Nanobody replacements against a Chloroflexota antibiotic biosynthesis monooxygenase

A glutamine on a target loop stood out at this site, offering both its backbone and its side chain for hydrogen bonding between a strand and an aromatic-rich helical surface. The target was an antibiotic biosynthesis monooxygenase from Chloroflexota, possibly one domain of it, and the binder was a nanobody. Every structure and binding verdict here came from computation rather than experiment.

Target sequence: MFVVCNRVSIHPDHAPQFEAMFMSRAHKVDQMPGFVSFQLLKPMKASDGYVVMVTWESKEHYHAWLKSESFHQGHSRTGSLPEGTMTSPQTIELYELLEHTRAEVS

Starting nanobody: QVQLQESGGGLVQAGGSLRLSCAVSGSTSNILFMDWYRQAPGKQRELVASLALIGFTEYADSVKGRFTITRDNAKNTVYLQMNSLKPEDTAVYYCHAAVLGPVFLFGHVDYWGQGTQVTVSS

A model of the two together, with the target as the first chain:
């Protein structure tokens, strides 16, 4: 499996609007072939940033997502956030998932 | 912002080779794709080659086996090696970058170079 993390620094005054807008967009990515999971992580320390973490069956599925119209449509809708919402450039991090242990379901 | 500058175009005889270069400057950390497009007179701009951040390459059927896209990370430069050139390869070649939006988490912004002319004579 292939994991993509987007790390973003969000101005506190815009955090509620960012959270609402971003969560509504996640539902569209969950319809893509090869989607496994989506996680939006809110920082507990002011010095940490938000993390958008999407897990894919493969890097090929992530590549297809980036070429998709759903990804493009997400871009056209993000113009509603105030200027200064992101306080620094976002960082894209790409990972191969080496270990994924889950709690046993009884 | 990303800036793209093509070079290496020119006049070449059929069967010849050229290497196009695209120098990339500005904020390059969020580039998702680097591509080459071409546009012949009276035709629509078409994708020639694509190089994804994650390493995948894609080529138009008309150039497969003849053209190769590569990058030199140390020089922030993307190349298009064009071999076995044909008169139908005559076009203006454009470097293109798809960059993750600077204010937004999804979607991308397109940046284009000025273009470089390739002319293949028979």
């Amino acid at each position: 499996m292939f994991v993509v993390c987007n790390r973003v620094s969000i101005h506190p005054d815009h955090a509620p609007q960012f959270e609402a807008m971003f969560m509504s967009r996640a539902h569209k990515v969950d319809q893509m072939p090869g989607f496994v999971s989506f996680q939006l992580l809110k920082p507990m320390k002011a010095s940490d940033g938000y993390v958008v973490m999407v897990t894919w069956e493969s890097k090929e599925h992530y590549h297809a997502w980036l070429k998709s119209e759903s990804f493009h449509q997400g871009h056209s809708r993000t113009g509603s956030l105030p200027e200064g919402t992101m306080t620094s450039p976002q960082t894209i991090e790409l990972y191969e998932l080496l270990e994924h242990t889950r709690a046993e379901v009884s | 912002q990303v800036q793209l500058q093509e070079s290496g175009g020119g006049l070449v005889q059929a069967g010849g080779s050229l290497r196009l270069s695209c120098a990339v400057s500005g904020s390059t950390s969020n580039i998702l794709f680097m591509d080459w497009y071409r546009q012949a007179p009276g035709k629509q701009r078409e994708l020639v080659a694509s190089l994804a951040l994650i390493g995948f390459t894609e080529y138009a059927d008309s150039v497969k086996g003849r053209f190769t896209i590569t990058r030199d990370n140390a020089k922030n430069t993307v190349y298009l090696q064009m071999n076995s050139l044909k008169p139908e390869d005559t076009a203006v070649y454009y470097c293109h970058a798809a960059v993750l939006g600077p204010v937004f988490l999804f979607g991308h912004v397109d940046y284009w170079g000025q273009g470089t002319q390739v002319t293949v004579s028979s």

Numbering runs sequentially along each chain, without an antibody scheme. Each round changed the nanobody and was compared with the template, meaning the best design so far.

Round 1. V103P in the binder's CDR3 had a neutral influence on predicted binding. Val103 had no steady partner, whereas proline met target Leu81 and Met86. That extra nonpolar contact brought no clear benefit, and the template stayed.

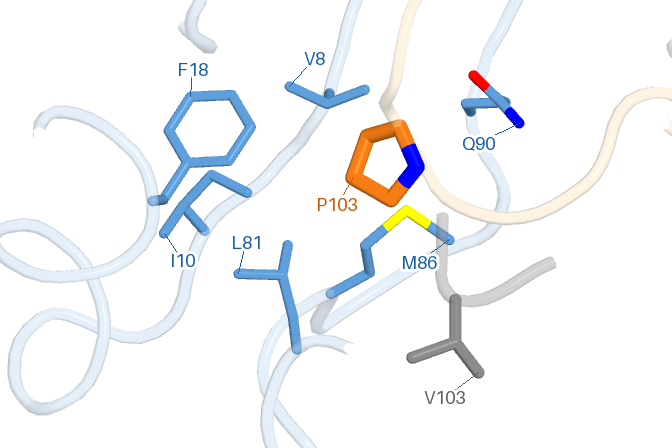
V103P near target Leu81 and Met86, with the old binder laid onto the new pose (old side chain gray, new orange, target residues blue). The close-ups each come from a single predicted structure, whose polar contacts are dashed; some don't hold up in repeat predictions, and the text doesn't count them.

Round 2. The model said F33Y in CDR1 left the interface about as strong, so it was not kept. Both rings lay against target Leu66 and Lys67, and the added hydroxyl found no hydrogen bond there.

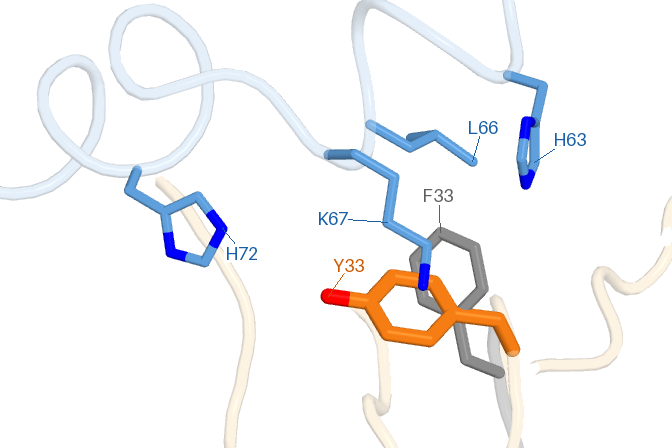
F33Y with target His63, Leu66 and Lys67.

Round 3. With A52R and L53M in CDR2, the predicted grip was far looser, and the pair was dropped. Ala52 had grazed target His63, and Leu53 had rested on target Leu94. The variant could not be placed reliably. Arginine may have been too bulky, but its effect was not isolated.

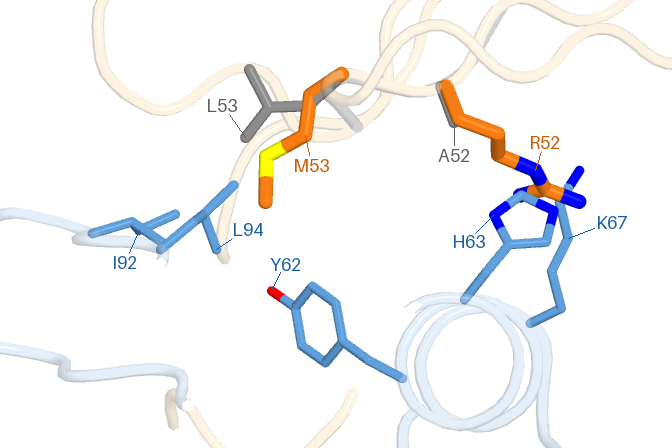
A52R and L53M laid onto the earlier pose, near target His63, Ile92 and Leu94.

Round 4. Once A52V and V109P were in, the binder was predicted to bind far more loosely, and both were discarded. Binder Ala52 and Val109 had only brushed target His63 and His75, respectively. No dependable pose emerged. Crowding at 52 or a proline-constrained CDR3 could have been responsible.

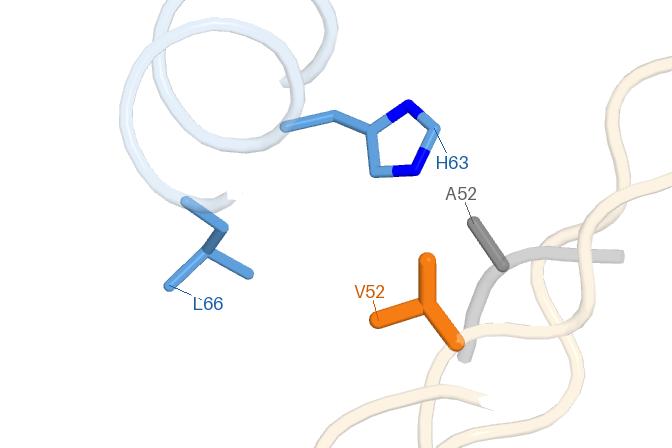
A52V with target His63 and Leu66.

Round 5. E58N in CDR2 with G107T in CDR3 disfavored predicted binding, leaving the pose uncertain and the template unchanged. Glu58 had hydrogen-bonded to target His63 and formed a salt bridge with Lys67, while Gly107 had bonded backbone to backbone with target Phe71. Losing the charge or the glycine's flexibility might each have hurt.

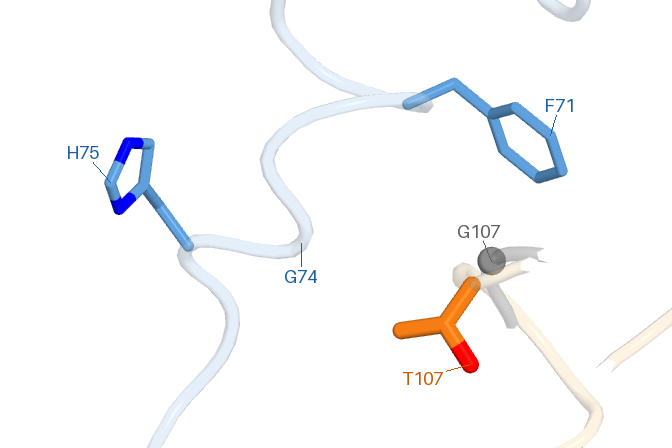
G107T with target Phe71, Gly74 and His75.

Round 6. According to the model, N30S in CDR1 strengthened the interface, and it entered the template. Serine kept contact with target Gln90 and Ile92 but gave up asparagine's bond to the Gln90 backbone. Binder Ser29 took over that bond and touched target Thr91, while binder Ser27 reached target Pro89. The smaller residue probably let CDR1 settle along the target strand, outweighing a lost bond from binder Ser50 to target Lys67.

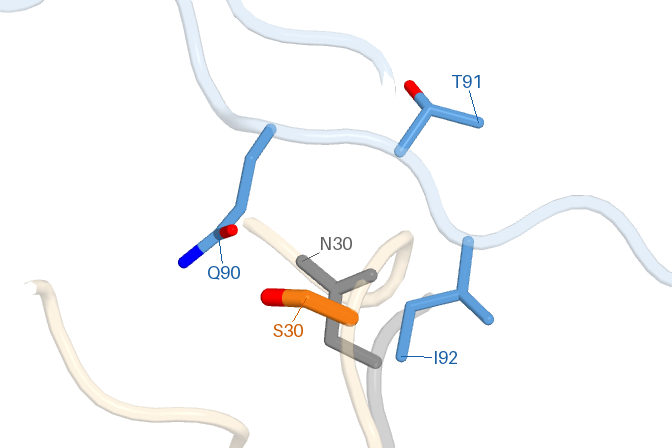
N30S with target Gln90, Thr91 and Ile92.

Round 7. The L100R and L105T variant's modelled grip was far looser, with no trustworthy pose, and it was rejected. In CDR3, Leu100 had contacted target Phe71, Gln90 and Ile92, and Leu105 had nestled against target Phe22, Phe38 and Val52. A charge and a short polar side chain likely suited these greasy surroundings poorly.

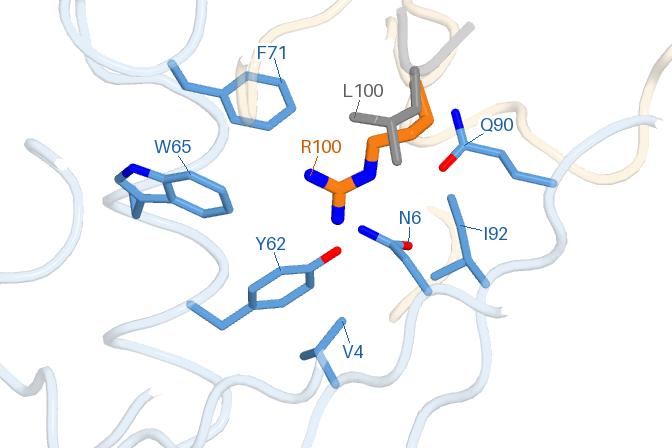
L100R with target Phe71, Gln90 and Ile92.

Round 8. With F56N and L105V in place, predicted binding was much looser, so the template stood. Binder Phe56 had covered target Lys59, Glu60 and His63, and Leu105 had filled the hydrophobic patch around target Phe22. The new pose was unreliable. Both replacements removed nonpolar surface, and either could have mattered.

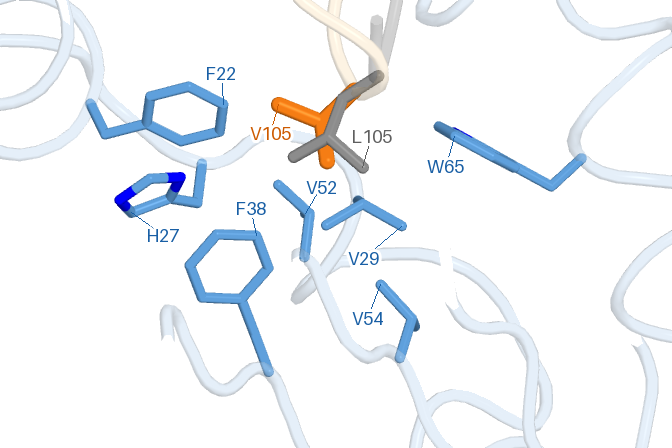
L105V with target Phe22, Phe38 and Val52.

Round 9. V109T in CDR3 made no real difference to predicted binding and was not retained. Neither side chain held a steady target contact, which probably explained the tolerance.

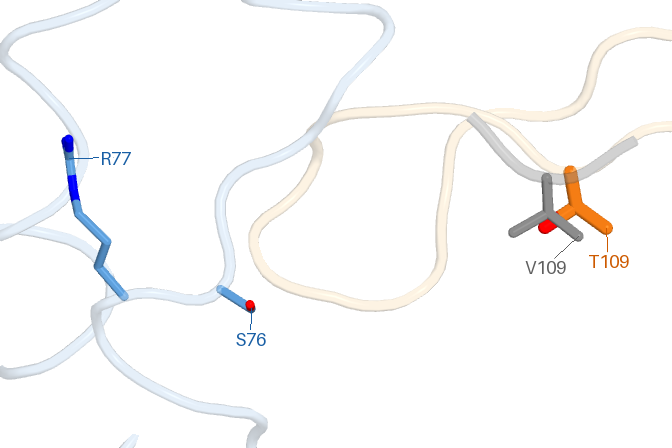
V109T with target Ser76 and Arg77.

Round 10. The model said L100N with G101R left the interface's strength intact, and the template stayed. Asn100 lost leucine's contact with target Phe71 but hydrogen-bonded to target Asn6 and Gln90. Arg101 preserved glycine's backbone bond to Gln90 and reached target His75. These gains may have offset the lost packing.

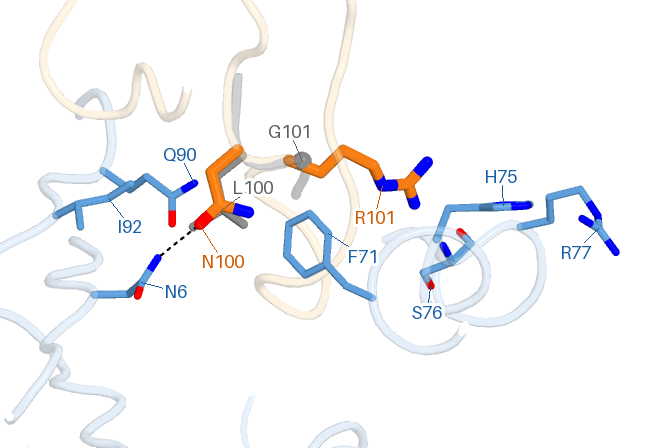
L100N and G101R with target Asn6, Phe71, His75 and Gln90.

Round 11. The L100T variant's predicted grip was looser, and it was set aside. Threonine still touched target Gln90 and Ile92 but missed Phe71, without the bonds asparagine had made. Binder Ser29 and Ser30 also lost their hold on target Ile92. Despite new contacts elsewhere, this suggested that Leu100 helped seat CDR1.

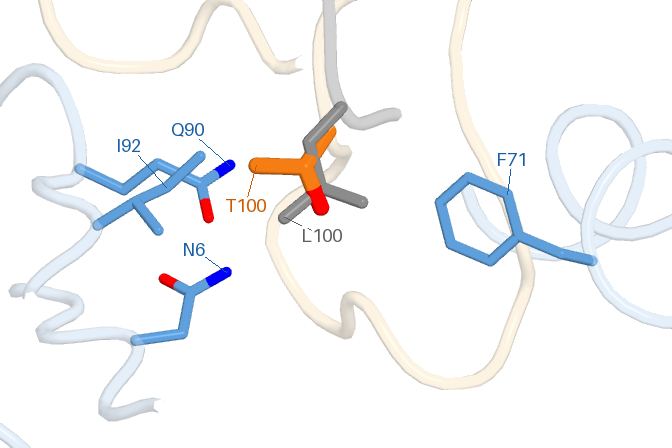
L100T with target Phe71, Gln90 and Ile92.

Round 12. Carrying S29N and V103L, the binder was expected to bind as before, so neither was kept. Asn29 lost serine's bond to the target Gln90 backbone but retained the backbone pairing with Ile92. Val103 had touched target His75 in this template, whereas leucine only skimmed the surface around target Thr78 and Leu81.

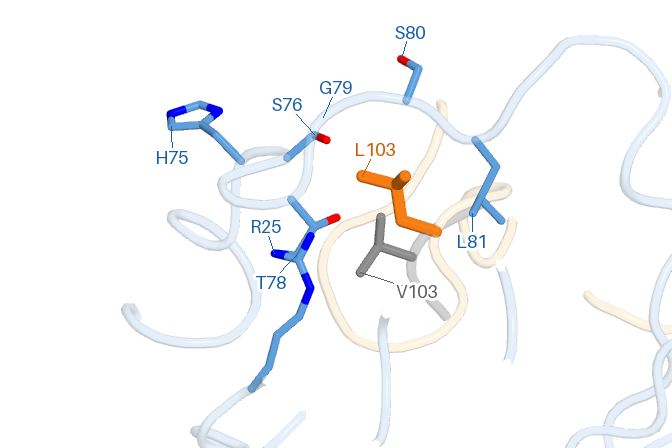
V103L with target His75, Thr78 and Leu81.

Round 13. L53I in CDR2 with V103P in CDR3 strongly favored predicted binding, and both joined the template. Ile53 met target Ile92 and Leu94, as leucine had. Pro103 lost valine's His75 contact and had no steady partner, but binder Phe104 gained a backbone bond to target Asn6. Better strand packing or a stiffer loop may have helped, though the contacts hardly explained so large a gain. V103P alone had been neutral on the starting template.

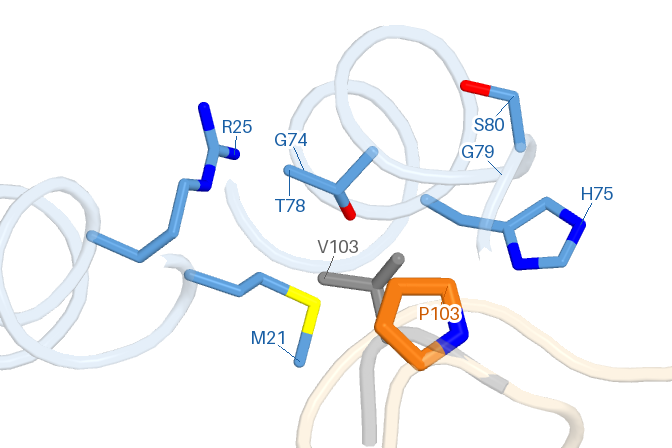
V103P with target Met21, His75 and Thr78.

Round 14. In the model, S29T with I53S greatly weakened the interface, and the pair was rejected. Thr29 reproduced serine's contacts, but Ser53 lost target Ile92 and scarcely reached Leu94. Binder Phe104's bond to target Asn6 also vanished. Lost hydrophobic bulk at 53 was the likelier cause, although it was not tested alone.

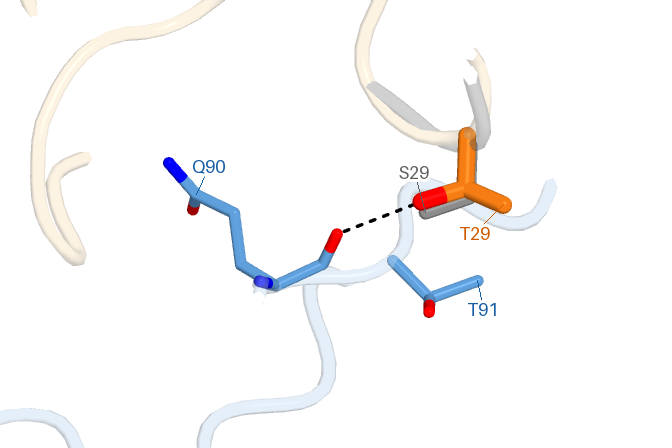
S29T with target Gln90 and Thr91.

Round 15. The A52S and F104T variant's predicted grip was tighter, and it became the template. Ser52 turned alanine's glancing contact with target His63 into a hydrogen bond. Phe104 had bonded to target Asn6 and lain against Met21, Phe22 and Leu81. Thr104 bonded to both Asn6 and Gln90 and touched Val8, Phe18 and Phe22. Its hydroxyl and methyl seemed suited to this mixed pocket, but credit could not be divided between the replacements.

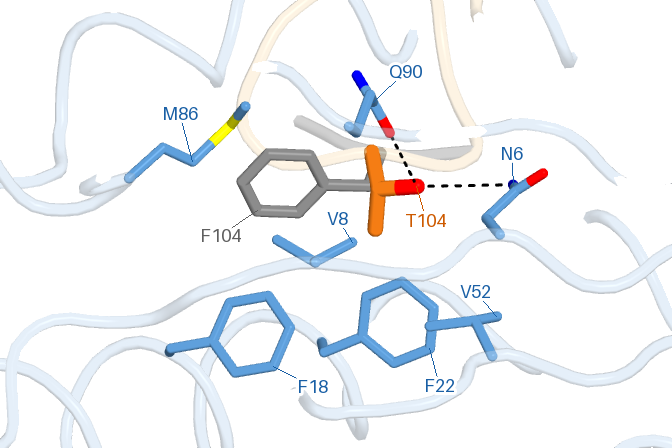
F104T with target Asn6, Val8, Phe18, Phe22 and Gln90.

Round 16. Once I54F and F56W were introduced in CDR2, the binder was predicted to bind far more loosely, and the template held. Both larger rings kept the old contacts around target Lys59 and His63, and Phe54 added target Leu94. However, binder Phe33 lost target His63, and binder Thr104 lost target Asn6 and Val8. The bulk may have shifted the whole nanobody.

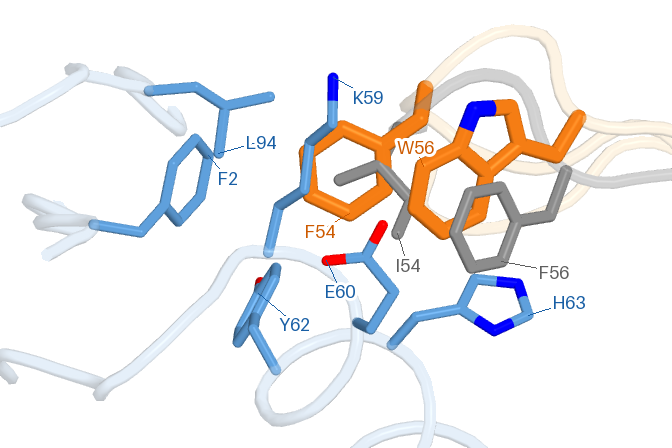
I54F and F56W with target Phe2, Lys59, His63 and Leu94.

Round 17. G101P in CDR3 disfavored predicted binding and was not kept. Glycine's backbone bond to target Gln90 disappeared, plausibly because proline lacks the amide hydrogen that glycine and arginine both have. Binder Leu100 also lost its packing against Gln90, and Thr104 lost target Asn6 and Val8.

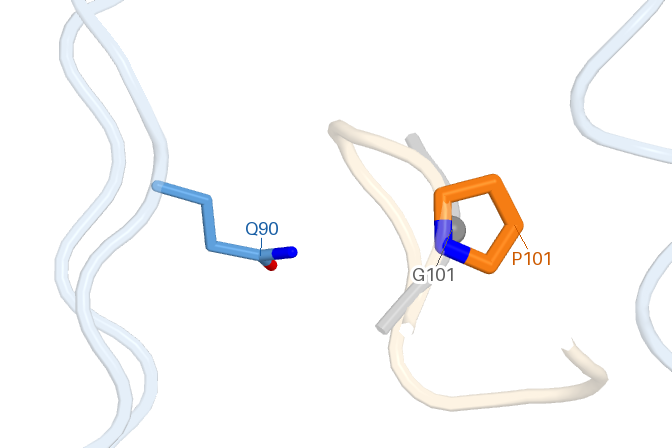
G101P with target Gln90.

The best design came from round 15 and carried N30S, A52S, L53I, V103P and F104T. It was predicted to bind far better than the start, with a confidently modelled interface.

Final nanobody: QVQLQESGGGLVQAGGSLRLSCAVSGSTSSILFMDWYRQAPGKQRELVASLSIIGFTEYADSVKGRFTITRDNAKNTVYLQMNSLKPEDTAVYYCHAAVLGPPTLFGHVDYWGQGTQVTVSS

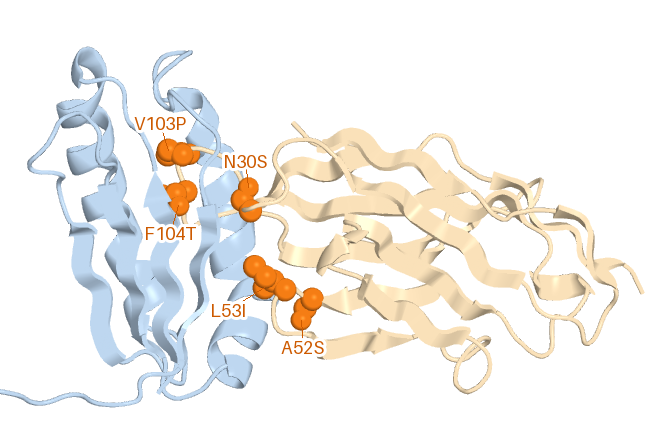
The final complex, with the target pale blue, the binder pale orange and side chains differing from the start as orange spheres.

For this target, the predictions favored a binder that followed the Gln90 to Leu94 stretch closely. That meant small Ser30 letting Ser29 bond along it, hydrophobic Ile53 and Leu100 covering it, and a backbone at 101 able to bond to target Gln90.

At the CDR3 tip, the favored design put Pro103 against target Phe18, Leu81 and Met86, small polar Thr104 beside target Asn6, and Leu105 against target Phe22 and Trp65. Along the helices, it used Ser52 at target His63, Ile54 and Phe56 nearby, acidic Glu58 at target Lys67, and Gly107 and Phe106 at target Phe71.

The predictions argued against threonine at 100 and proline at 101. With less certainty, since those replacements came in pairs, they also disfavored arginine or valine at 52, serine at 53, larger rings at 54 and 56, arginine at 100, and shorter side chains at 105.